Student: The target is the ATP synthase epsilon chain from Commensalibacter: MSIQLEIVSPEKVVVSQQVDMAVLPGLEGDIAAMEGHVPMILLLRGGVIHLYVGDKITDSFFVESGFAEMKETGCTVLAKEVKKLDELSEEVATKLLADLEESFKEAAKGNDAERQRELIDEMQNAQVMLELATSVKK

The starting design is a 63-residue minibinder: MTEEEPVRESAQVLARMMVKMLRNGERYYLGVLMDFAKSVAETGKYGKLWKKFLLEAIEEELQ

In silico complex, binder last:
């Protein structure tokens, strides 16, 4: 029993495949999209979408925020930023944080408040990626 | 224009959600969707094109 899952961003279709279940990080809690779910649209918080085939997670995607339209046989996720979790690593996330901290220092020297704010947001996202990379081990 | 297909598809998805919320009277959710659309149009890589596709898709959904 499967549903058609699509994860779409304004720049690309990230995922389009059949899955048995997708667990979505709903604003009010995690919710499972699977065959037979009543139609609904829900708000997503920042978190991870897990795709299941059988009892096993086959893919995981980090989303910052977004929306999901759940239907009896399908689920469409619209999110501004989506990253596949297996492309994260502790080494890559640590390097990214170090690069962002250096950029923040440069922006501070230039007194560029908008750039500093952008970098703070990027650093927060990179910290979440690091925590996910260190915990996604299994 | 191969990069336009994902831009159009995402706009069509949002338009479908917005029109559904409008028809159901879900004003709060519609407001959140409109805020998302504003963010994409103003800060997205293809924001102007995406906004054009969004408005077109809304017209199509309302018919």
């Amino acid at each position: 029993m499967s549903i058609q899952l699509e994860i779409v961003s304004p720049e690309k279709v990230v995922v389009s495949q059949q899955v048995d279940m997708a667990v979505l990080p709903g604003l009010e809690g995690d919710i499972a999209a699977m065959e037979g779910h009543v139609p609904m649209i829900l708000l997503l918080r920042g978190g991870v979408i897990h795709l299941y085939v059988g009892d096993k997670i086959t893919d995981s995607f980090f989303v910052e925020s977004g929306f999901a339209e759940m239907k009896e046989t399908g689920c469409t996720v619209l999110a501004k930023e989506v990253k596949k979790l297996d492309e994260l690593s502790e080494e890559v996330a640590t390097k990214l944080l170090a690069d962002l901290e250096e950029s923040f220092k440069e922006a501070a020297k230039g007194n560029d408040a908008e750039r500093q704010r952008e970098l703070i947001d990027e650093m927060q996202n990179a910290q979440v990626m690091l925590e996910l990379a260190t915990s996604v081990k299994k | 224009m191969t990069e336009e297909e994902p831009v159009r598809e995402s706009a069509q998805v949002l338009a479908r959600m917005m029109v559904k919320m409008l028809r159901n009277g879900e004003r709060y959710y519609l407001g959140v969707l409109m805020d998302f659309a504003k963010s994409v149009a103003e800060t997205g890589k293809y924001g102007k094109l995406w906004k054009k596709f969004l408005l077109e898709a809304i017209e199509e959904e309302l018919q």

Where do they meet?

Tutor: Mostly on the target's strands, where I41, L43, F67 and L78 form a hydrophobic patch, with E6, E69, K71 and the loop residues P10, E11 and K80 around it. Binder helices 1 and 2 supply most of the contacts. All the structures and binding effects we discuss are computed, not measured.

Student: Binder V7, in helix 1, only grazes target P10. Does V7W help or hurt?

Tutor: It is predicted to hurt. The variant has no reliable pose, so the cause is unclear, though tryptophan may be too bulky here.

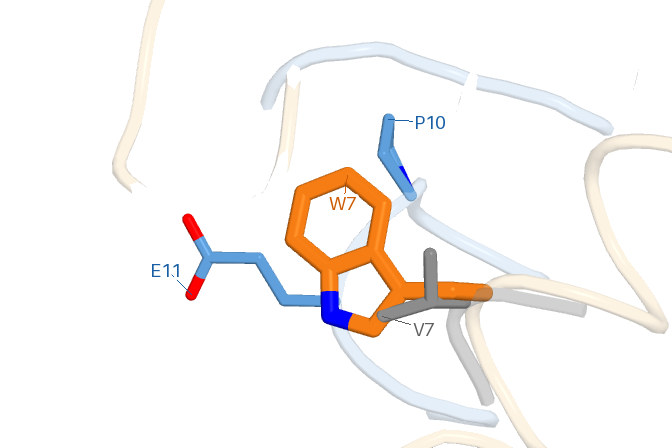
V7W near target P10 and E11, with the old side chain gray, the new one orange and target residues blue. Each close-up shows one of several predicted models, with close polar atoms joined by dashes; the text follows the consensus of the predictions, so the two can differ.

Student: V32, in helix 2, rests against target L43 and F67. How would V32K change engagement?

Tutor: It strengthens predicted engagement, making this the current lead. K32 keeps both contacts, probably through its hydrocarbon stem, while binder Y28 gains target L43 and binder Y29 gains target L42.

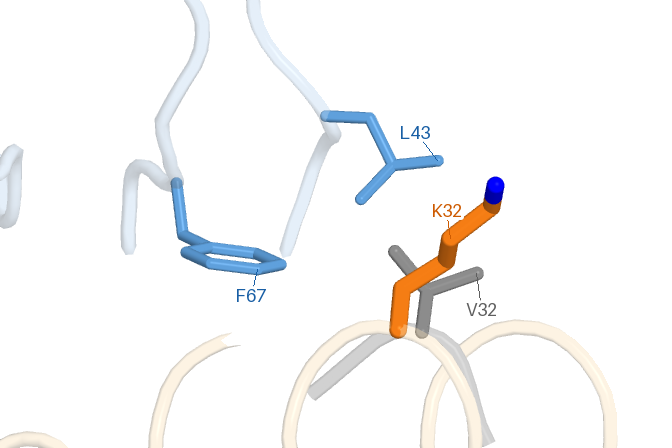
V32K beside target L43 and F67.

Student: In helix 2, F36 touches target F67, L78, A79 and K80, and V40 touches target P10 and K80. Is F36Y+V40L an improvement over the current lead?

Tutor: No, it is a large predicted step backward, with no dependable pose. Two larger side chains may crowd this area, but their effects can't be separated here.

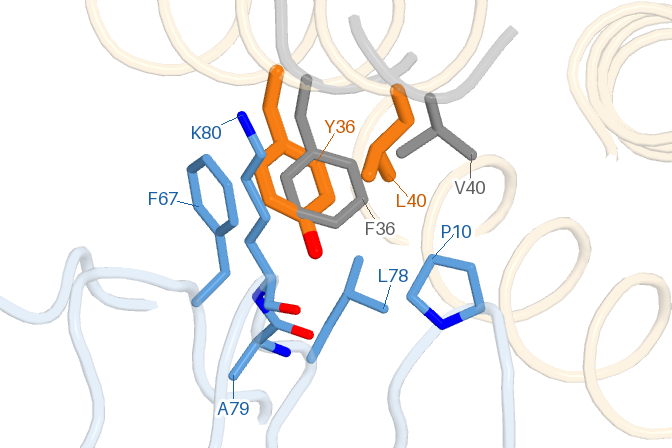
F36Y+V40L with target P10, F67, L78, A79 and K80.

Student: E9, in helix 1, touches target V8 near the like-charged E6. Y29, in helix 2, covers target I41, L42 and L43. Which direction does binding move with E9N+Y29E?

Tutor: Upward in the prediction, and both changes carry forward. N9 just brushes target V13, and E29 keeps only target L43. Binder S10 gains target P10, and binder M17 replaces binder V13 against target L78. Relief of charge repulsion is a plausible reason, though neither change is isolated.

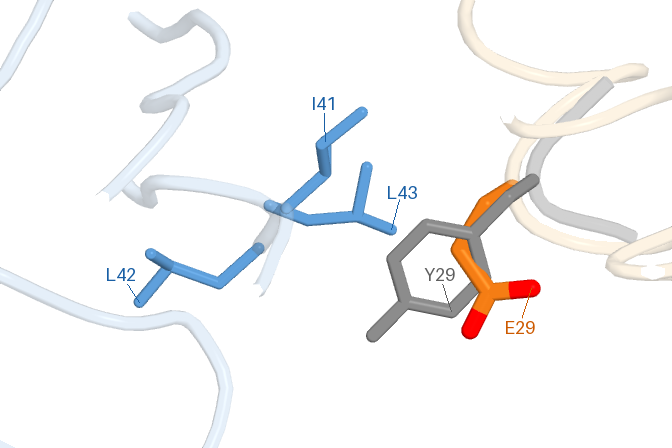
Y29E beside target I41, L42 and L43.

Student: E29 now touches target L43, and F36 still lies against target F67 and L78 through K80. Does binding rise after E29R+F36I?

Tutor: No, predicted binding falls sharply, and no trustworthy pose emerges. The charge reversal, the lost aromatic ring or both could be responsible.

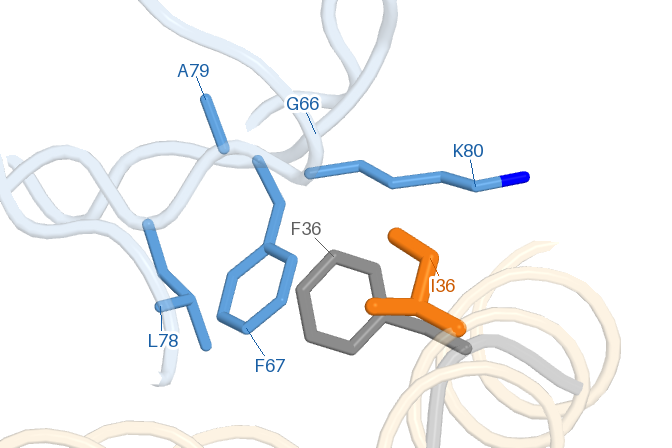
F36I among target G66, F67, L78, A79 and K80.

Student: R16, in helix 1, forms a salt bridge with target E69, close to target K71. Is R16H+F36L, which also replaces that ring, likely to make the binder stickier?

Tutor: No, it is expected to be far less sticky. Its placement is uncertain, but histidine is shorter than arginine and mostly neutral, so the salt bridge may be lost along with the ring's packing.

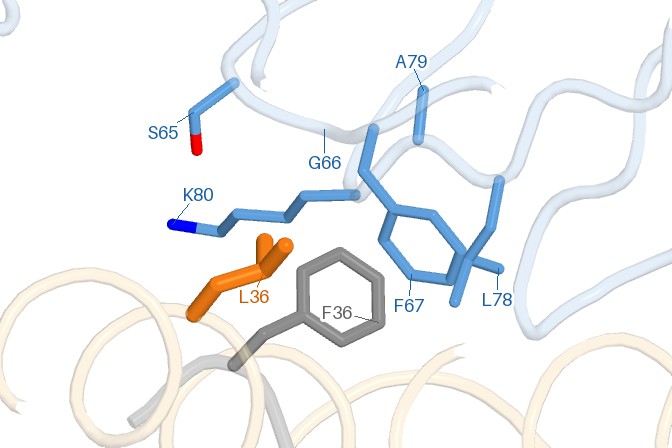
F36L with target F67, L78, K80 and their neighbours.

Student: V40 sits against target P10 and K80. Does V40R help or hurt?

Tutor: It hurts badly in the model, leaving no convincing pose. A long, positive side chain probably suits neither the space by target P10 nor the charge of K80.

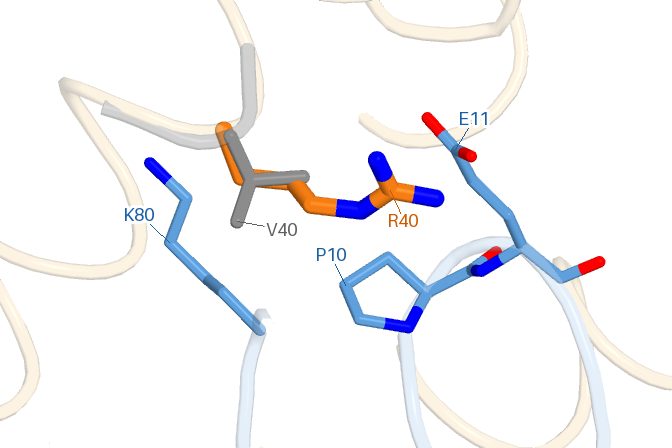
V40R laid onto the earlier design's pose, near target P10, E11 and K80.

Student: L33, in helix 2, contacts target F67. How would L33F change engagement?

Tutor: It weakens modelled engagement. F33 still meets target F67, but binder K32 loses that residue and binder M17 loses target L78. The larger ring may disturb the packing around it.

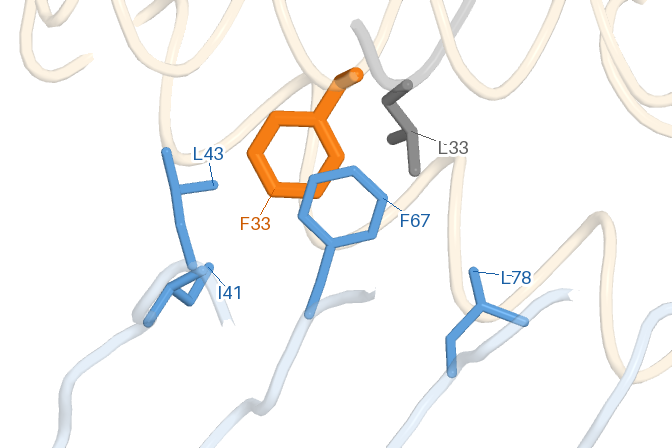
L33F with target I41, L43, F67 and L78.

Student: M17, in helix 1, reaches target I41, F67, A68, E69 and L78. Is M17R an improvement over the current lead?

Tutor: No, it is computed to be a major step backward, without a reliable pose. Despite target E69 nearby, this spot is largely hydrophobic, and burying a charge there is probably costly.

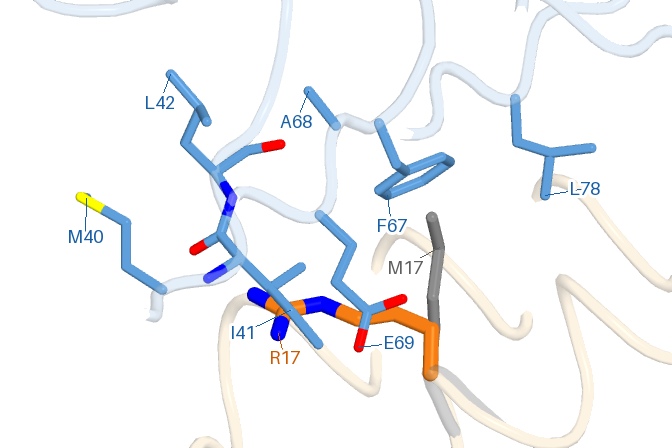
M17R laid onto the earlier design's pose, with target residues including I41, F67, E69 and L78.

Student: F36 spans target F67, L78, A79 and K80. Which direction does binding move with F36Y alone?

Tutor: Steeply downward, by prediction. Y36 loses target A79, and binder V40 loses target K80. Tyrosine adds only a hydroxyl, which suggests a snug site with little tolerance for an extra polar group.

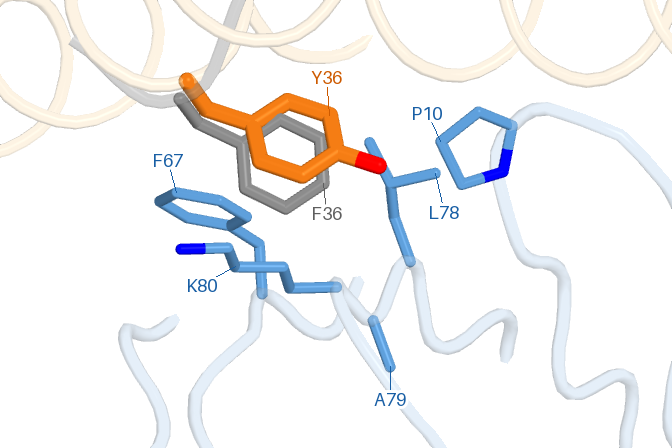
F36Y among target P10, F67, L78, A79 and K80.

Student: Back to M17, in the patch around target I41, F67 and L78. Does binding rise after M17F?

Tutor: No, predicted binding stays about flat, and the current lead keeps methionine. F17 trades target A68 for T76 and retains the other contacts. Hydrophobic character seems to matter more here than exact shape.

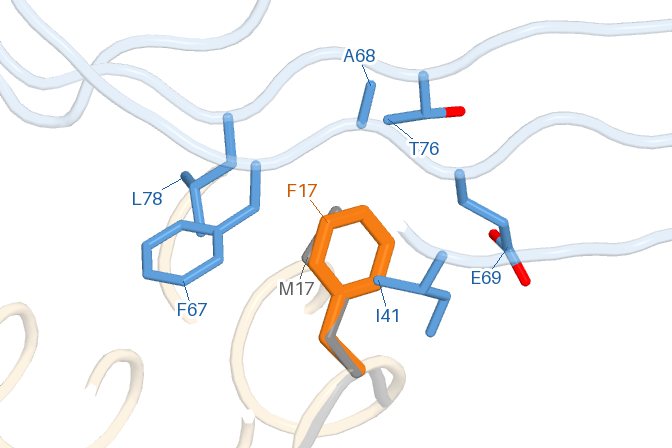
M17F among target I41, F67, A68, E69, T76 and L78.

Student: M21, in helix 1, touches only target I41. Is M21A likely to make the binder stickier?

Tutor: No, the prediction is much less sticky. A21 hardly reaches target I41, probably leaving that hydrophobic surface less covered. A residue with few partners can still matter greatly.

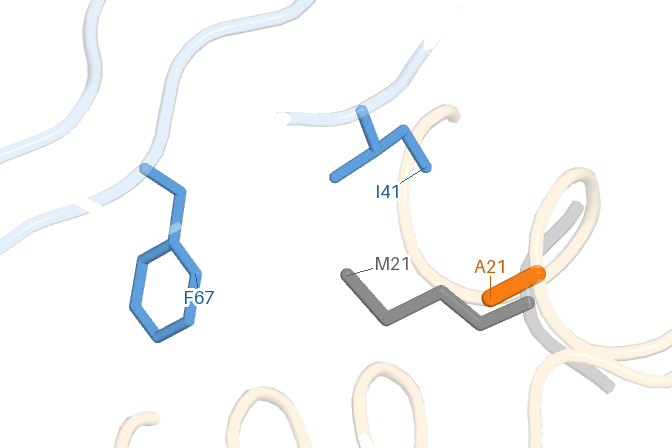
M21A beside target I41 and F67.

Student: In helix 1, E3 has no steady partner and N9 just brushes target V13. Does E3Q+N9H help or hurt?

Tutor: It helps in the model, and both join the current lead. Q3 hydrogen-bonds to the backbone of target E11, while H9 hydrogen-bonds to target E6 and rests on V8. Either or both may help secure this end of the helix.

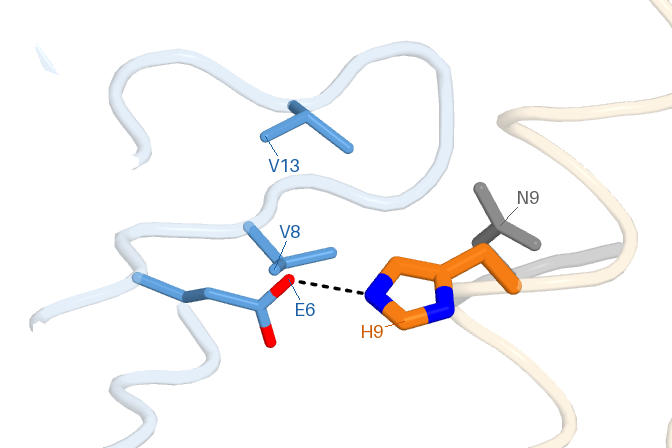
N9H with target E6, V8 and V13.

Student: The binder's own V13, in helix 1, meets target T76, and Y28, in helix 2, meets target L43. How would V13L+Y28F change engagement?

Tutor: It is predicted to weaken it. Both keep their partners, and binder W50 gains target P10. However, binder M17 loses target A68 and L78, and binder R16 packs less against target E69. Helix 1 may shift, though neither change can be singled out.

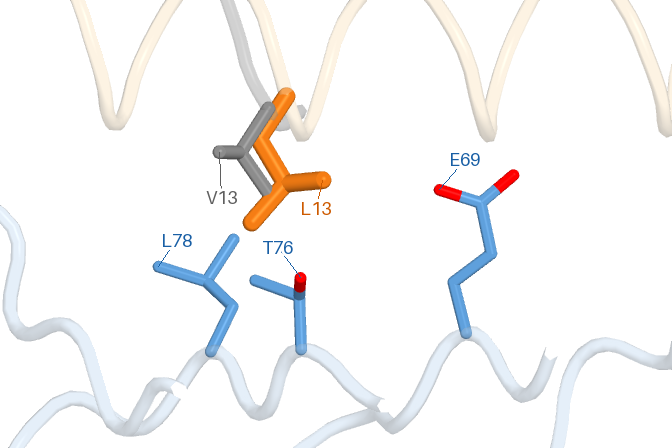
V13L near target E69, T76 and L78.

Student: S10, in helix 1, touches target P10 and hydrogen-bonds to its backbone. Is S10Y an improvement over the current lead?

Tutor: No, it is a predicted step backward. Y10 reaches target V8, S9, P10, L78 and A79, bonding to the A79 backbone instead. Despite further gains elsewhere, binder Q3, Y28 and V40 lose target E11, L43 and P10, respectively. Accommodating the ring may cost more than its contacts return.

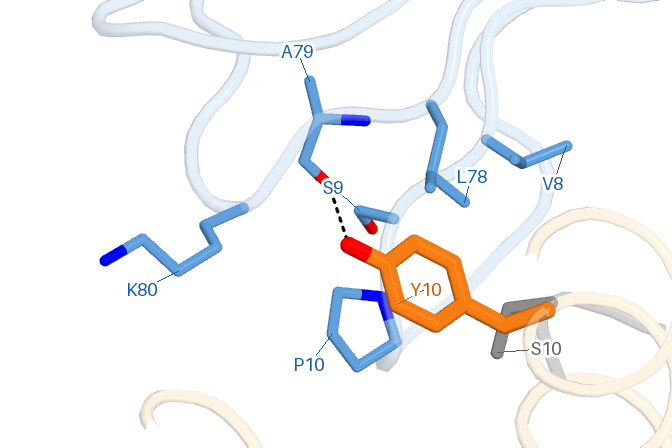
S10Y among target V8, S9, P10, L78, A79 and K80.

Student: P6, in helix 1, leans on target K12. Which direction does binding move with P6Q?

Tutor: Upward, as computed, so this becomes the current lead. Q6 keeps target K12 and hydrogen-bonds to the backbone of target V13, while binder F36 gains target P10. Glutamine offers a donor that proline lacks, and may also steady the helix.

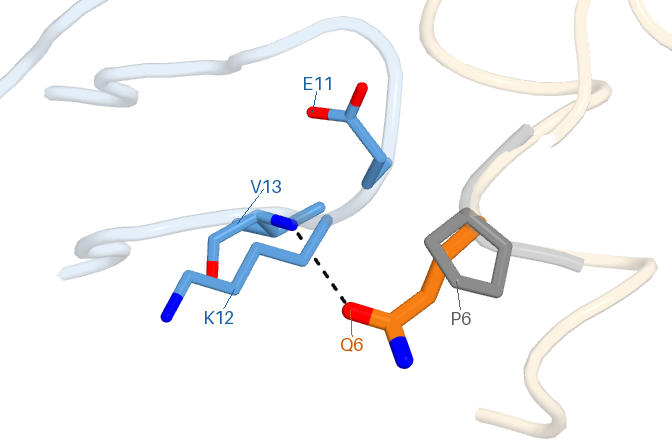
P6Q beside target E11, K12 and V13.

Student: Q3 bonds to the backbone of target E11, and F36 now touches target P10, F67, L78, A79 and K80. Does binding rise after Q3N+F36L?

Tutor: No, modelled binding falls a long way. N3 has no steady partner, L36 loses target P10 and A79, and binder S39 loses its hydrogen bond to target K80. Contacts gained elsewhere apparently don't compensate for the shorter reach of one or both side chains.

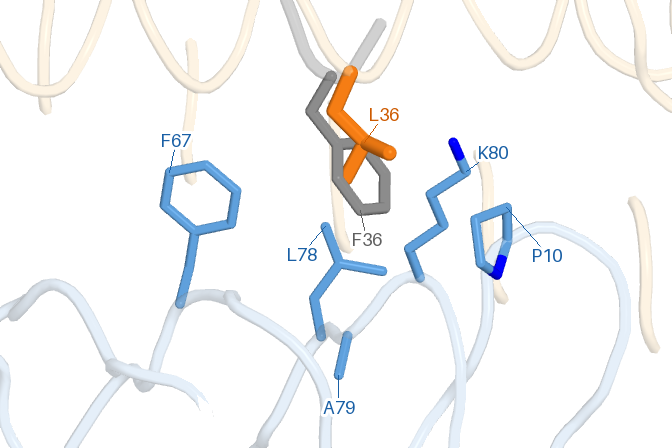
F36L with target P10, F67, L78, A79 and K80.

Student: H9 bonds to target E6 and touches target V8 and V13, while K51, in helix 3, has no steady contact. Is H9K+K51A likely to make the binder stickier?

Tutor: No, it is predicted to be far less sticky. K9 forms a salt bridge with target E6 but loses both valines, and binder K32 loses target L43. An exposed charge pair may not repay that packing, although K51A could also contribute.

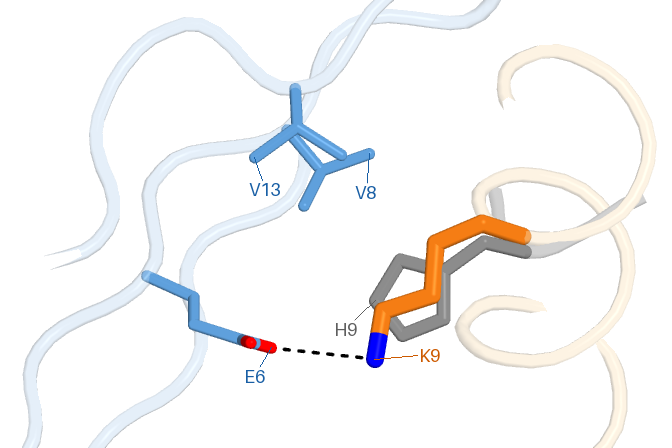
H9K with target E6, V8 and V13.

Student: Q6 touches target K12 and bonds to the backbone of target V13, and F36 sits among target P10, F67 and L78 through K80. Does Q6M+F36Y help or hurt?

Tutor: It hurts predicted binding. M6 keeps target K12 but cannot make that hydrogen bond, Y36 loses target P10, and binder K32 loses target L43. Both changes may contribute.

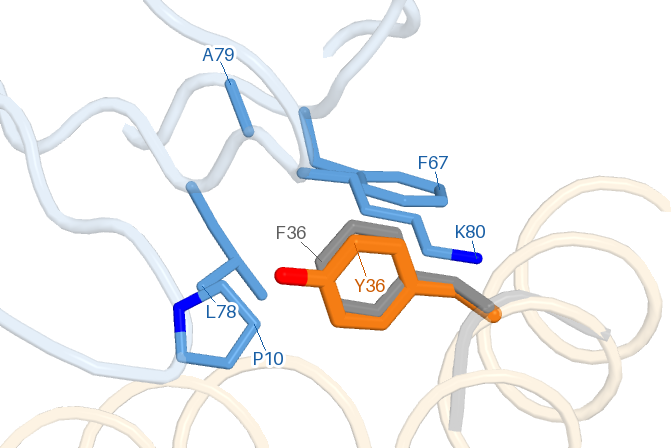
F36Y beside target P10, F67, L78, A79 and K80.

Student: Which design ranks highest overall?

Tutor: The one carrying E3Q+P6Q+E9H+Y29E+V32K. Its predicted binding is far better than the start's, and its interface is modelled with confidence: MTQEEQVRHSAQVLARMMVKMLRNGERYELGKLMDFAKSVAETGKYGKLWKKFLLEAIEEELQ

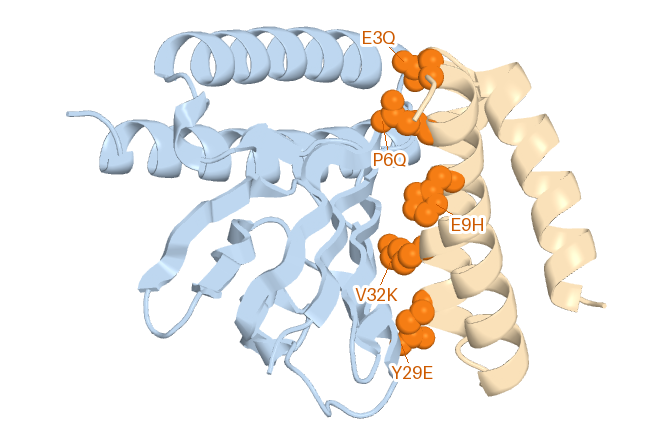
The final complex, with the target pale blue, the binder pale orange and side chains that differ from the start as orange spheres.

Student: So what does this target want from a binder?

Tutor: The predictions favor a closely fitted hydrophobic core over target I41, F67 and L78. On the binder, that means phenylalanine at 36, methionine or phenylalanine at 17, methionine's reach at 21, leucine at 33 and compact valine at 40.

Around that core, they favor polar residues that hydrogen-bond or pack: Q3, Q6 and S10 against the target backbone, H9 by target E6, and K32 across target L43 and F67. Binder R16 and K20 keep salt bridges to target E69, though their worth is not isolated.

They disfavor arginine at 17 or 40, alanine at 21, and bulky aromatics at 7, 10 or 33. Every variant replacing F36 ranks lower, even the one that adds only a hydroxyl.